Q: What surface does the binder cover?

A: A patch of helices, strands and loops on a bacterial SnoaL-like domain-containing protein, mixing methionines and aromatic rings with polar groups. All structures and outcomes here are computed, not measured.

Q: The target sequence is: MSTEAVAKRLVAMCRHGQFEEAQHELYAKDAVSIEPEAMANGPMGNVQGLDAILEKGKRFQAGVTQLHGIEVSDPLIAGNWFSVVMTMDVTMKEYGRLTMTEICVYHVKDDKITREQFFYDTGG

The starting 79-residue minibinder is: GPPVYLTAEERARLRQRVRNAAFLLGMLDEGEEAVESGEAEVSPENLRKWRAERRKFRERYERLKDILRRAEAVAAAQQ

Co-folded model of the target and the binder:
């Protein structure tokens, strides 16, 4: 199944920290990236197109001084959708060591990711 | 404020929550700076909603920092 193949490839690449490479290989040029509603505005929020998604990732990486670990669940697949739980243990230069856990949901069309959406607690 | 009694494990988890909250608030501050500079455009309705959420974030962050400070003061006094 093409969705399952995309999901497994994404998981394998993310487990090795190959996030930018996965975006180049697996994302549609017109893919969209969606954050929780509270975080939707601004340059780290909702963006349209693969170039903007790559730039958002570069902004995040610019703050990283050390990646201590990453865990990515096996994917849950339903039709042309899949999800993973991703946990990153990372030191950010301005904020110290963080452990970040999010549910990531993806839509696949024509063997490419067309939508990524992230879910995490934004406080209360 | 009143003393806060937490275990070492609970204090470690709270430290992590404070750091995560600081990171997320920093992202919101960068977004605000981009809107103020004209680098990003946001509708007036969405800007009001976003600023309200940003205020809620800051209030929670300050509360978590205060709880942590009080819990760490208690732990230091018990050493």
């Amino acid at each position: 199944m093409s969705t399952e193949a995309v999901a497994k490839r994404l998981v394998a690449m993310c487990r090795h920290g190959q996030f930018e490479e996965a975006q180049h290989e697996l994302y549609a040029k017109d893919a969209v990236s969606i954050e929780p509603e509270a975080m939707a505005n601004g340059p780290m929020g909702n963006v349209q197109g693969l170039d903007a998604i790559l730039e958002k990732g570069k902004r995040f990486q610019a703050g990283v001084t050390q990646l201590h670990g990453i865990e990515v669940s096996d994917p849950l697949i339903a039709g042309n959708w899949f999800s993973v739980v991703m946990t990153m243990d990372v030191t950010m230069k301005e904020y110290g060591r963080l452990t970040m856990t999010e549910i990531c949901v993806y839509h696949v069309k024509d063997d490419k990711i067309t939508r990524e959406q992230f879910f995490y607690d934004t406080g209360g | 404020g009143p003393p806060v009694y937490l275990t070492a494990e609970e204090r470690a988890r709270l430290r992590q929550r404070v750091r995560n909250a600081a990171f997320l608030l920093g992202m919101l501050d960068e977004g605000e700076e981009a809107v103020e500079s004209g680098e990003a455009e946001v509708s007036p309705e969405n800007l009001r909603k976003w600023r309200a959420e940003r205020r809620k974030f800051r209030e929670r962050y300050e509360r978590l920092k205060d709880i942590l400070r009080r819990a760490e003061a208690v732990a230091a006094a018990q050493q």

Binder Glu53, in helix 2, grazes target Ala38. Is the E53D variant predicted to be a stronger binder?

A: No, about the same. The shorter Asp53 holds no steady contact, and probably had little to lose. The start remains the parent, the best design so far, on which each round builds.

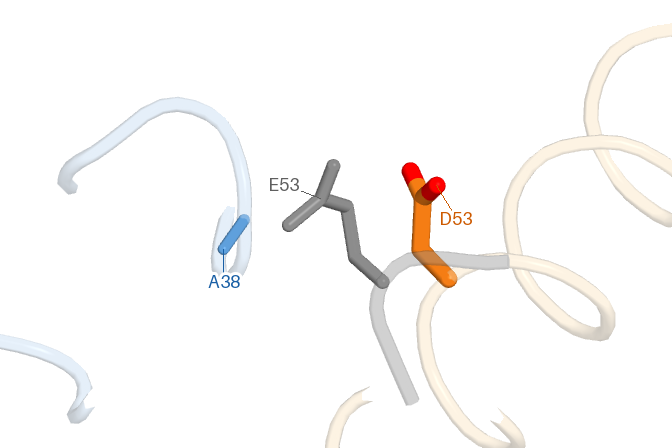
E53D near target Ala38, with the old side chain gray, the new one orange and target residues blue. The close-ups each come from a single predicted structure, whose polar contacts are dashed; the text counts only contacts that most of the models share.

Q: Binder Glu39, in the loop, forms a salt bridge with target Arg59. Can you tell me whether E39K improves affinity?

A: Predicted affinity drops, so the parent stays. The binder cannot be placed confidently; plausibly, lysine turns attraction to that arginine into repulsion.

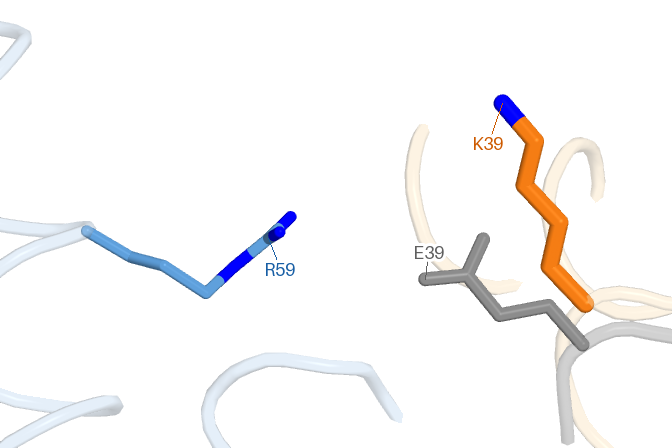
E39K beside target Arg59.

Q: Binder Ala22, in helix 1, rests on target Tyr95. Does A22Y favour binding or disfavour it?

A: Neither, by prediction, and it is set aside. Tyr22 meets the same tyrosine, so its extra bulk apparently adds little.

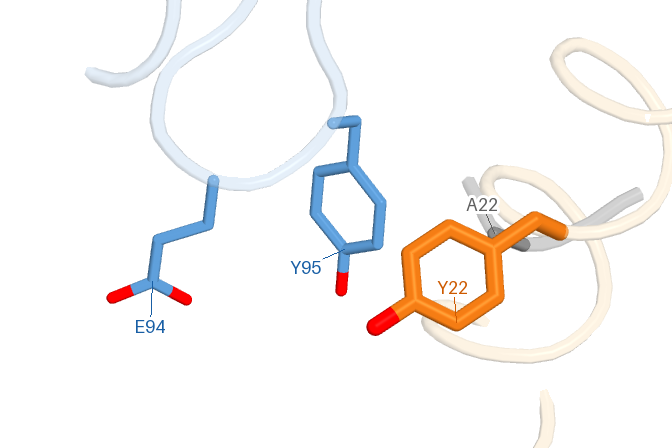
A22Y with target Glu94 and Tyr95.

Q: In binder helix 1, Leu28 contacts target Met39, while Gly31 skims target Gly42 and Pro43. Is L28V/G31R a stronger binder?

A: No, it should bind about as well, and the parent stands. Val28 loses its contact, while Arg31 settles against target Gly42 and Pro43 and binder Phe57 reaches target Ala38. These modelled gains and losses may cancel.

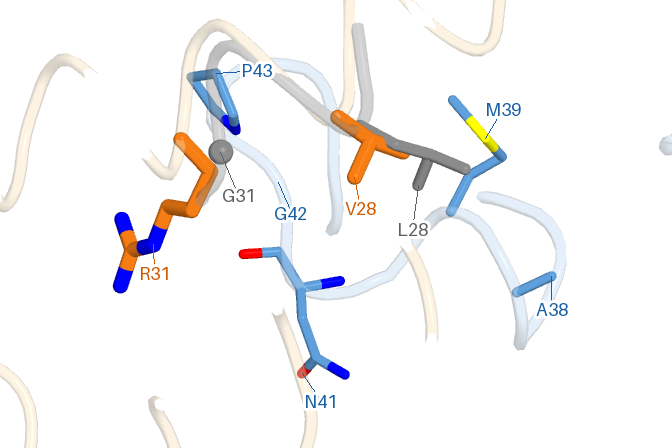
L28V/G31R with target Ala38, Met39, Asn41, Gly42 and Pro43.

Q: Binder Leu24, in helix 1, brushes target Met39 and Tyr120 to Thr122; Asn46, in helix 2, brushes target Asn41. Does L24V/N46E improve affinity?

A: No, predicted affinity is steady, and neither mutation is kept. Val24 leans on target Met39 and Glu46 has no lasting partner, seemingly a minor exchange.

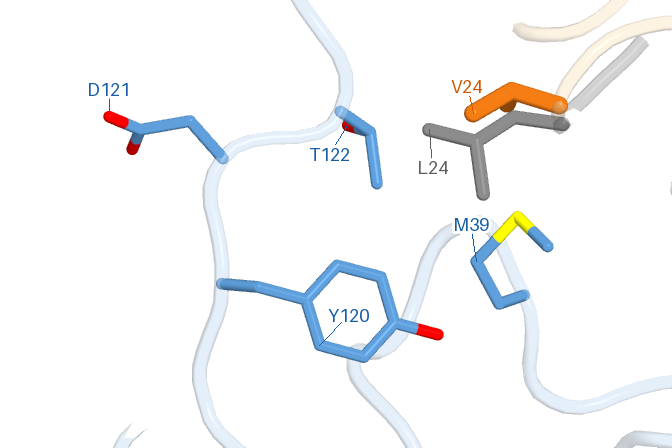
L24V with target Met39, Tyr120, Asp121 and Thr122.

Q: Binder Arg19, in helix 1, lightly touches target Tyr95, Arg97 and Leu98. Does R19L/L24D, also replacing the loosely engaged Leu24, favour binding?

A: The prediction leans neither way, leaving the parent unchanged. Leu19 meets target Leu98, and Asp24 target Thr122. Asp24 and binder Arg60 hydrogen-bond to target Gly123's backbone, and binder Phe57 reaches target Ala38. The cost of partly burying aspartate might offset these gains.

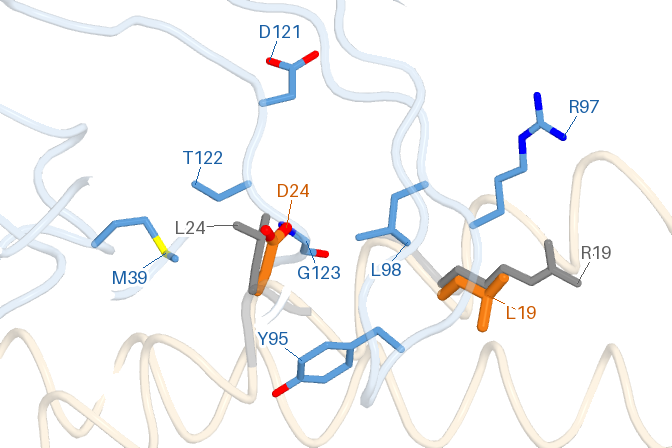
R19L/L24D with target residues including Leu98, Thr122 and Gly123.

Q: In binder helix 1, Asn20 hydrogen-bonds to target Thr99's backbone, and Phe23 nestles among target Phe60, Met92, Tyr95, Leu98 and Met100. Is N20Y/F23D a stronger binder?

A: No, it is predicted to be weaker and is dropped. No reliable pose emerges. Putting a charge into that hydrophobic cluster is a likely cause, though Tyr20 may contribute.

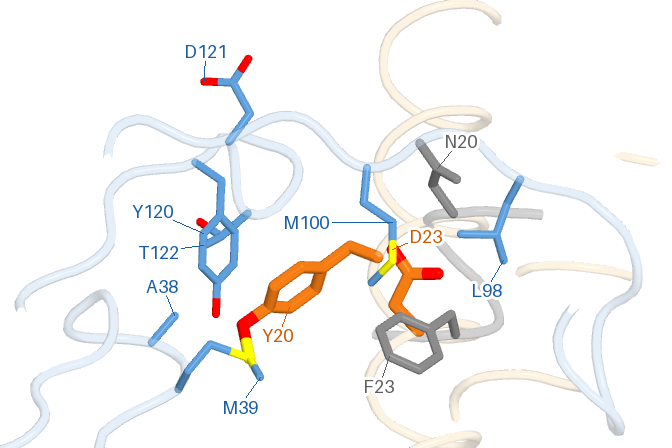
N20Y/F23D with target residues including Leu98, Met100 and Tyr120.

Q: A22I/L24F enlarges the alanine on target Tyr95 and the leucine near target Met39. Does affinity improve?

A: No, computed affinity holds level, so the parent remains. Ile22 touches target Tyr95 and Leu98; Phe24 touches target Ala38, Met39, Tyr120 and Thr122. The pose shifts, with binder Arg17 and Asp29 gaining hydrogen bonds while Asn20 loses its own and Phe23 leaves target Tyr95, perhaps an even trade.

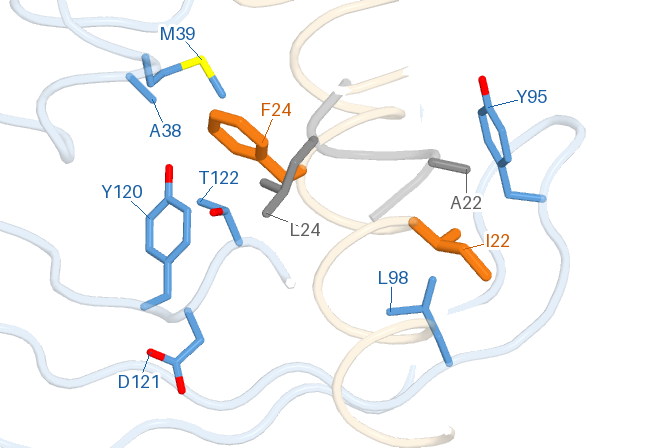
A22I/L24F with target residues including Met39, Tyr95, Leu98 and Tyr120.

Q: R19M replaces the arginine skimming target Tyr95, Arg97 and Leu98. Does it favour binding or disfavour it?

A: It greatly favours predicted binding and becomes the parent. Met19 lies against target Leu98, and the pose shifts. Binder Gln16 takes over Asn20's bond to target Thr99's backbone, Asn20 meets target Met100, and Phe23 trades target Tyr95 for Val90. A flexible, uncharged side chain probably lets the helix settle along this strand.

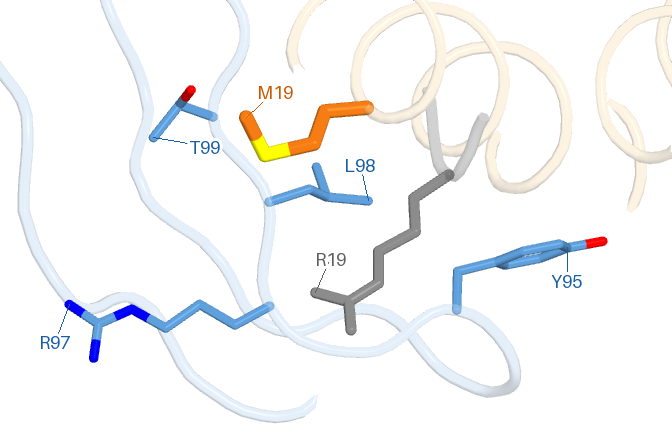
R19M with target Tyr95, Arg97, Leu98 and Thr99.

Q: Binder Leu24 now contacts target Met39, Met100, Tyr120 and Thr122, while Asn46 still grazes target Asn41. Is L24F/N46T a stronger binder?

A: No, modelled binding is similar, and the pair is left behind. Phe24 meets target Ala38, Met39 and Thr122; Thr46 hardly engages. Binder Arg17 and Asn20 gain hydrogen bonds, possibly offset by binder Glu33 losing its salt bridge and Phe23 and Phe57 losing some packing.

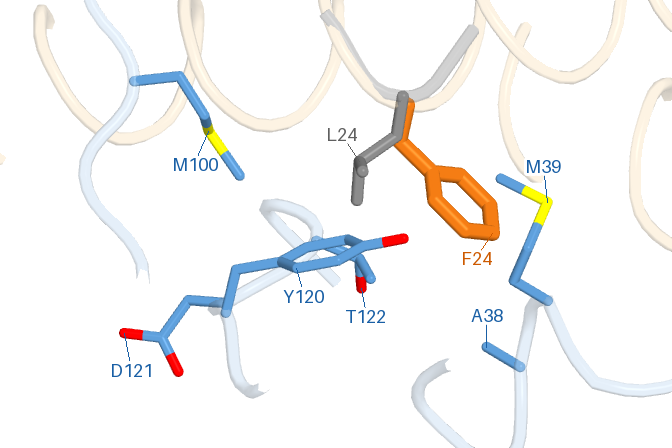
L24F with target residues including Ala38, Met39 and Thr122.

Q: Binder Val35, in helix 1, sits on target Pro43. Does V35K improve affinity?

A: No, predicted affinity falls, so valine stays. Lys35 finds no stable contact, and binder Glu33's bridge to target Lys93 disappears. The proline ring likely prefers a compact, nonpolar neighbour.

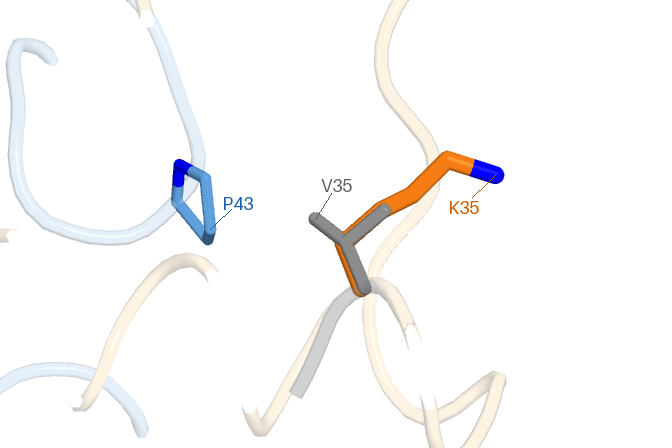
V35K beside target Pro43.

Q: Binder Glu30, in helix 1, touches target Arg59, Ala62 and Gly63 and pairs with target Lys93. Does L24A/E30L, also trimming the leucine on target Met39, Met100, Tyr120 and Thr122, favour binding?

A: It does in the prediction, giving a new parent. Ala24 retains target Met39 and Thr122, Leu30 lies against target Met44, Arg59 and Gly63, and binder Arg17 and Asn20 engage the target loop from Asp121 to Gly123. Nonpolar packing at 30 or extra room at 24 could help; this round cannot separate them.

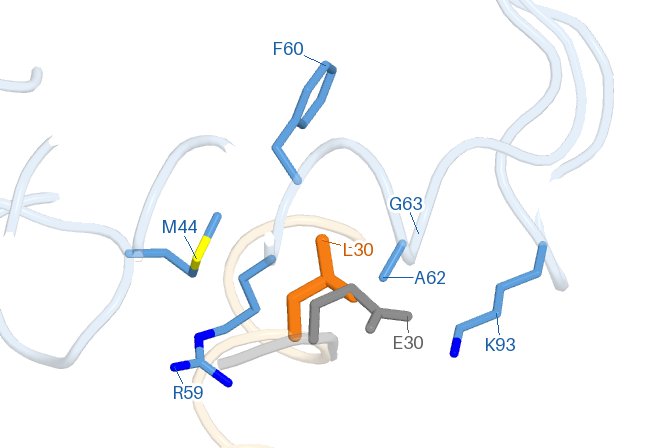
E30L with target residues including Met44, Arg59, Gly63 and Lys93.

Q: Binder Asn20 now fits against target Met100, Asp121 and Thr122. Is N20R a stronger binder?

A: No, it is computed to be weaker and is discarded. Arg20 keeps the loop contacts but leaves target Met100, and binder Gln16 loses its hydrogen bonds to target Thr99. Arginine may be too bulky here.

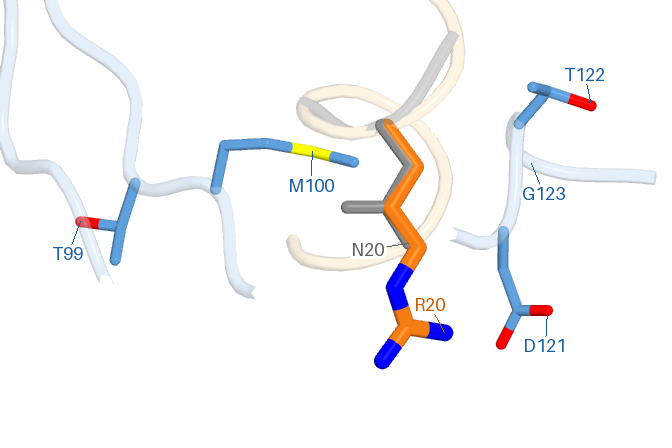
N20R with target residues including Thr99, Met100 and Asp121.

Q: Binder Glu33, in helix 1, forms a salt bridge with target Lys93. Does E33D improve affinity?

A: No, expected affinity is steady, and the parent is retained. Asp33 loses the bridge, suggesting that it contributes little.

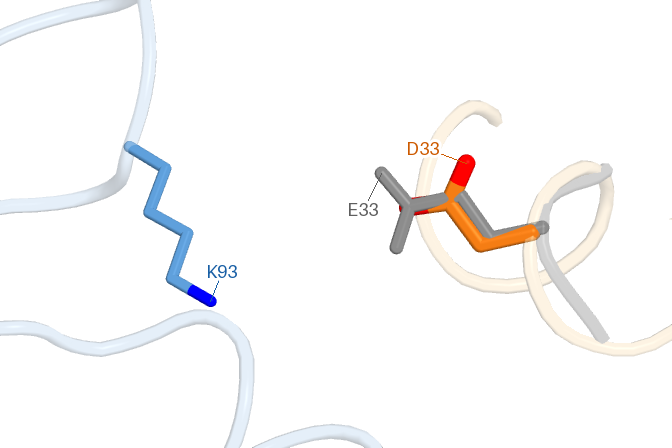
E33D beside target Lys93.

Q: Binder Leu30 contacts target Met44, Arg59 and Gly63, and Glu53 now rests on target Ala38. Does L30Y/E53F favour binding or disfavour it?

A: It disfavours predicted binding, so neither mutation carries forward. Tyr30 hydrogen-bonds to the backbone of target Gly63 and Lys93 and reaches target Met92, but Phe53 has no steady partner, and binder Val42, Phe57 and Arg60 lose contacts. Either ring might disturb the wider fit.

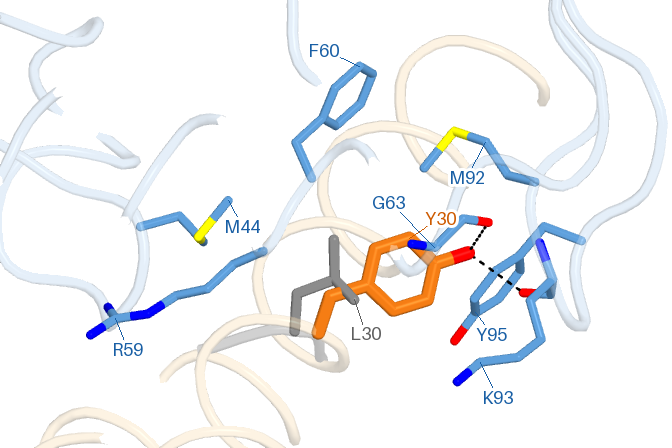
L30Y with target residues including Met44, Gly63, Met92 and Lys93.

Q: Binder Trp50, in helix 2, covers target Asn41 and Gly42. Is W50L a stronger binder?

A: Yes, it is predicted to be stronger and becomes the parent. Leu50 still touches target Asn41, which gains a hydrogen bond from binder Asn46. Binder Val42 moves from target Pro43 to Gly42, and Glu33's bridge goes. The smaller side chain may let helix 2 fit this loop better.

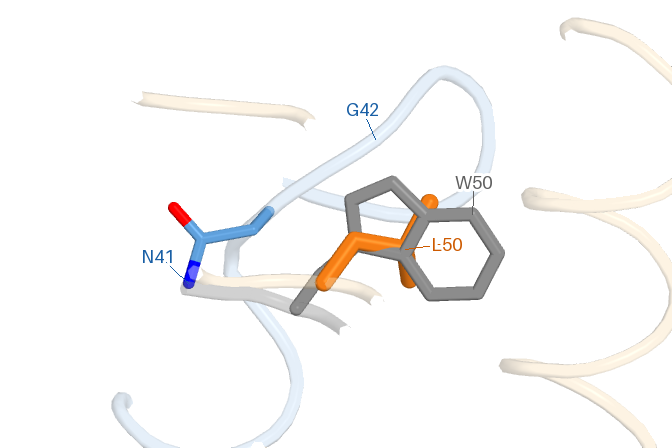
W50L with target Asn41 and Gly42.

Q: Binder Arg58, in helix 2, hydrogen-bonds to target Tyr95. Does R58A improve affinity?

A: No, modelled affinity is about unchanged, and arginine stays. Ala58 makes no lasting contact, so that bond appears dispensable.

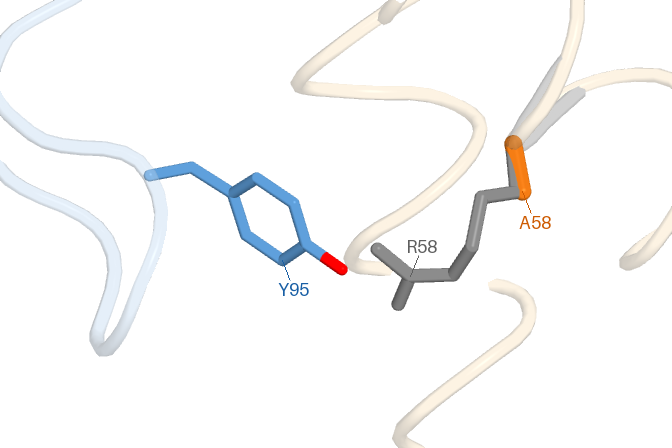
R58A near target Tyr95.

Q: Binder Met19 lies on target Leu98, and Phe57, in helix 2, on target Ala38, Met39 and Thr122. Does M19Q/F57H favour binding or disfavour it?

A: Neither, the prediction suggests, so the parent holds. Gln19 keeps target Leu98 and hydrogen-bonds to target Thr99's backbone, while His57 bonds to target Thr122. These polar contacts may compensate for lost packing and a lost bond from binder Gln16.

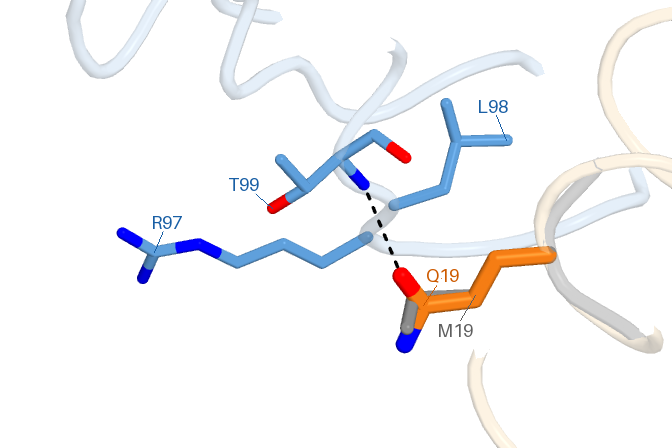
M19Q with target Arg97, Leu98 and Thr99.

Q: Which design ranks best overall?

A: R19M/L24A/E30L/W50L, with a confidently modelled interface and far better predicted binding than the start: GPPVYLTAEERARLRQRVMNAAFALGMLDLGEEAVESGEAEVSPENLRKLRAERRKFRERYERLKDILRRAEAVAAAQQ

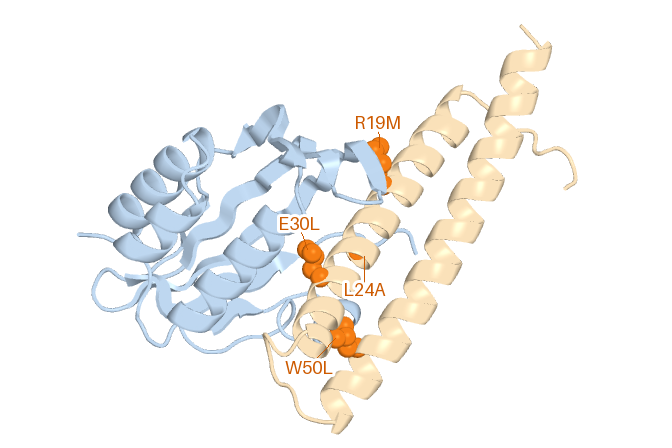
The final complex, target pale blue and binder pale orange, with side chains that differ from the start as orange spheres.

Q: What does this target want from a binder?

A: The predictions favour a nonpolar face on helix 1: Phe23 among target Phe60, Met92, Leu98 and Met100, Met27 and Leu30 on target Met44, and Val35 on target Pro43. At binder position 19 they favour an uncharged side chain on target Leu98, with methionine the best supported. Position 24 tolerates variety, and alanine's benefit there is seen only alongside Leu30.

Around that face, they favour binder Gln16 bonding to target Thr99, a compact Asn20, and leucine over tryptophan at 50, beside target Asn41. The polar contacts of binder Glu33 and Arg58 seem optional. They weigh against lysine at binder positions 35 or 39, arginine at 20, and the pairs N20Y/F23D and L30Y/E53F.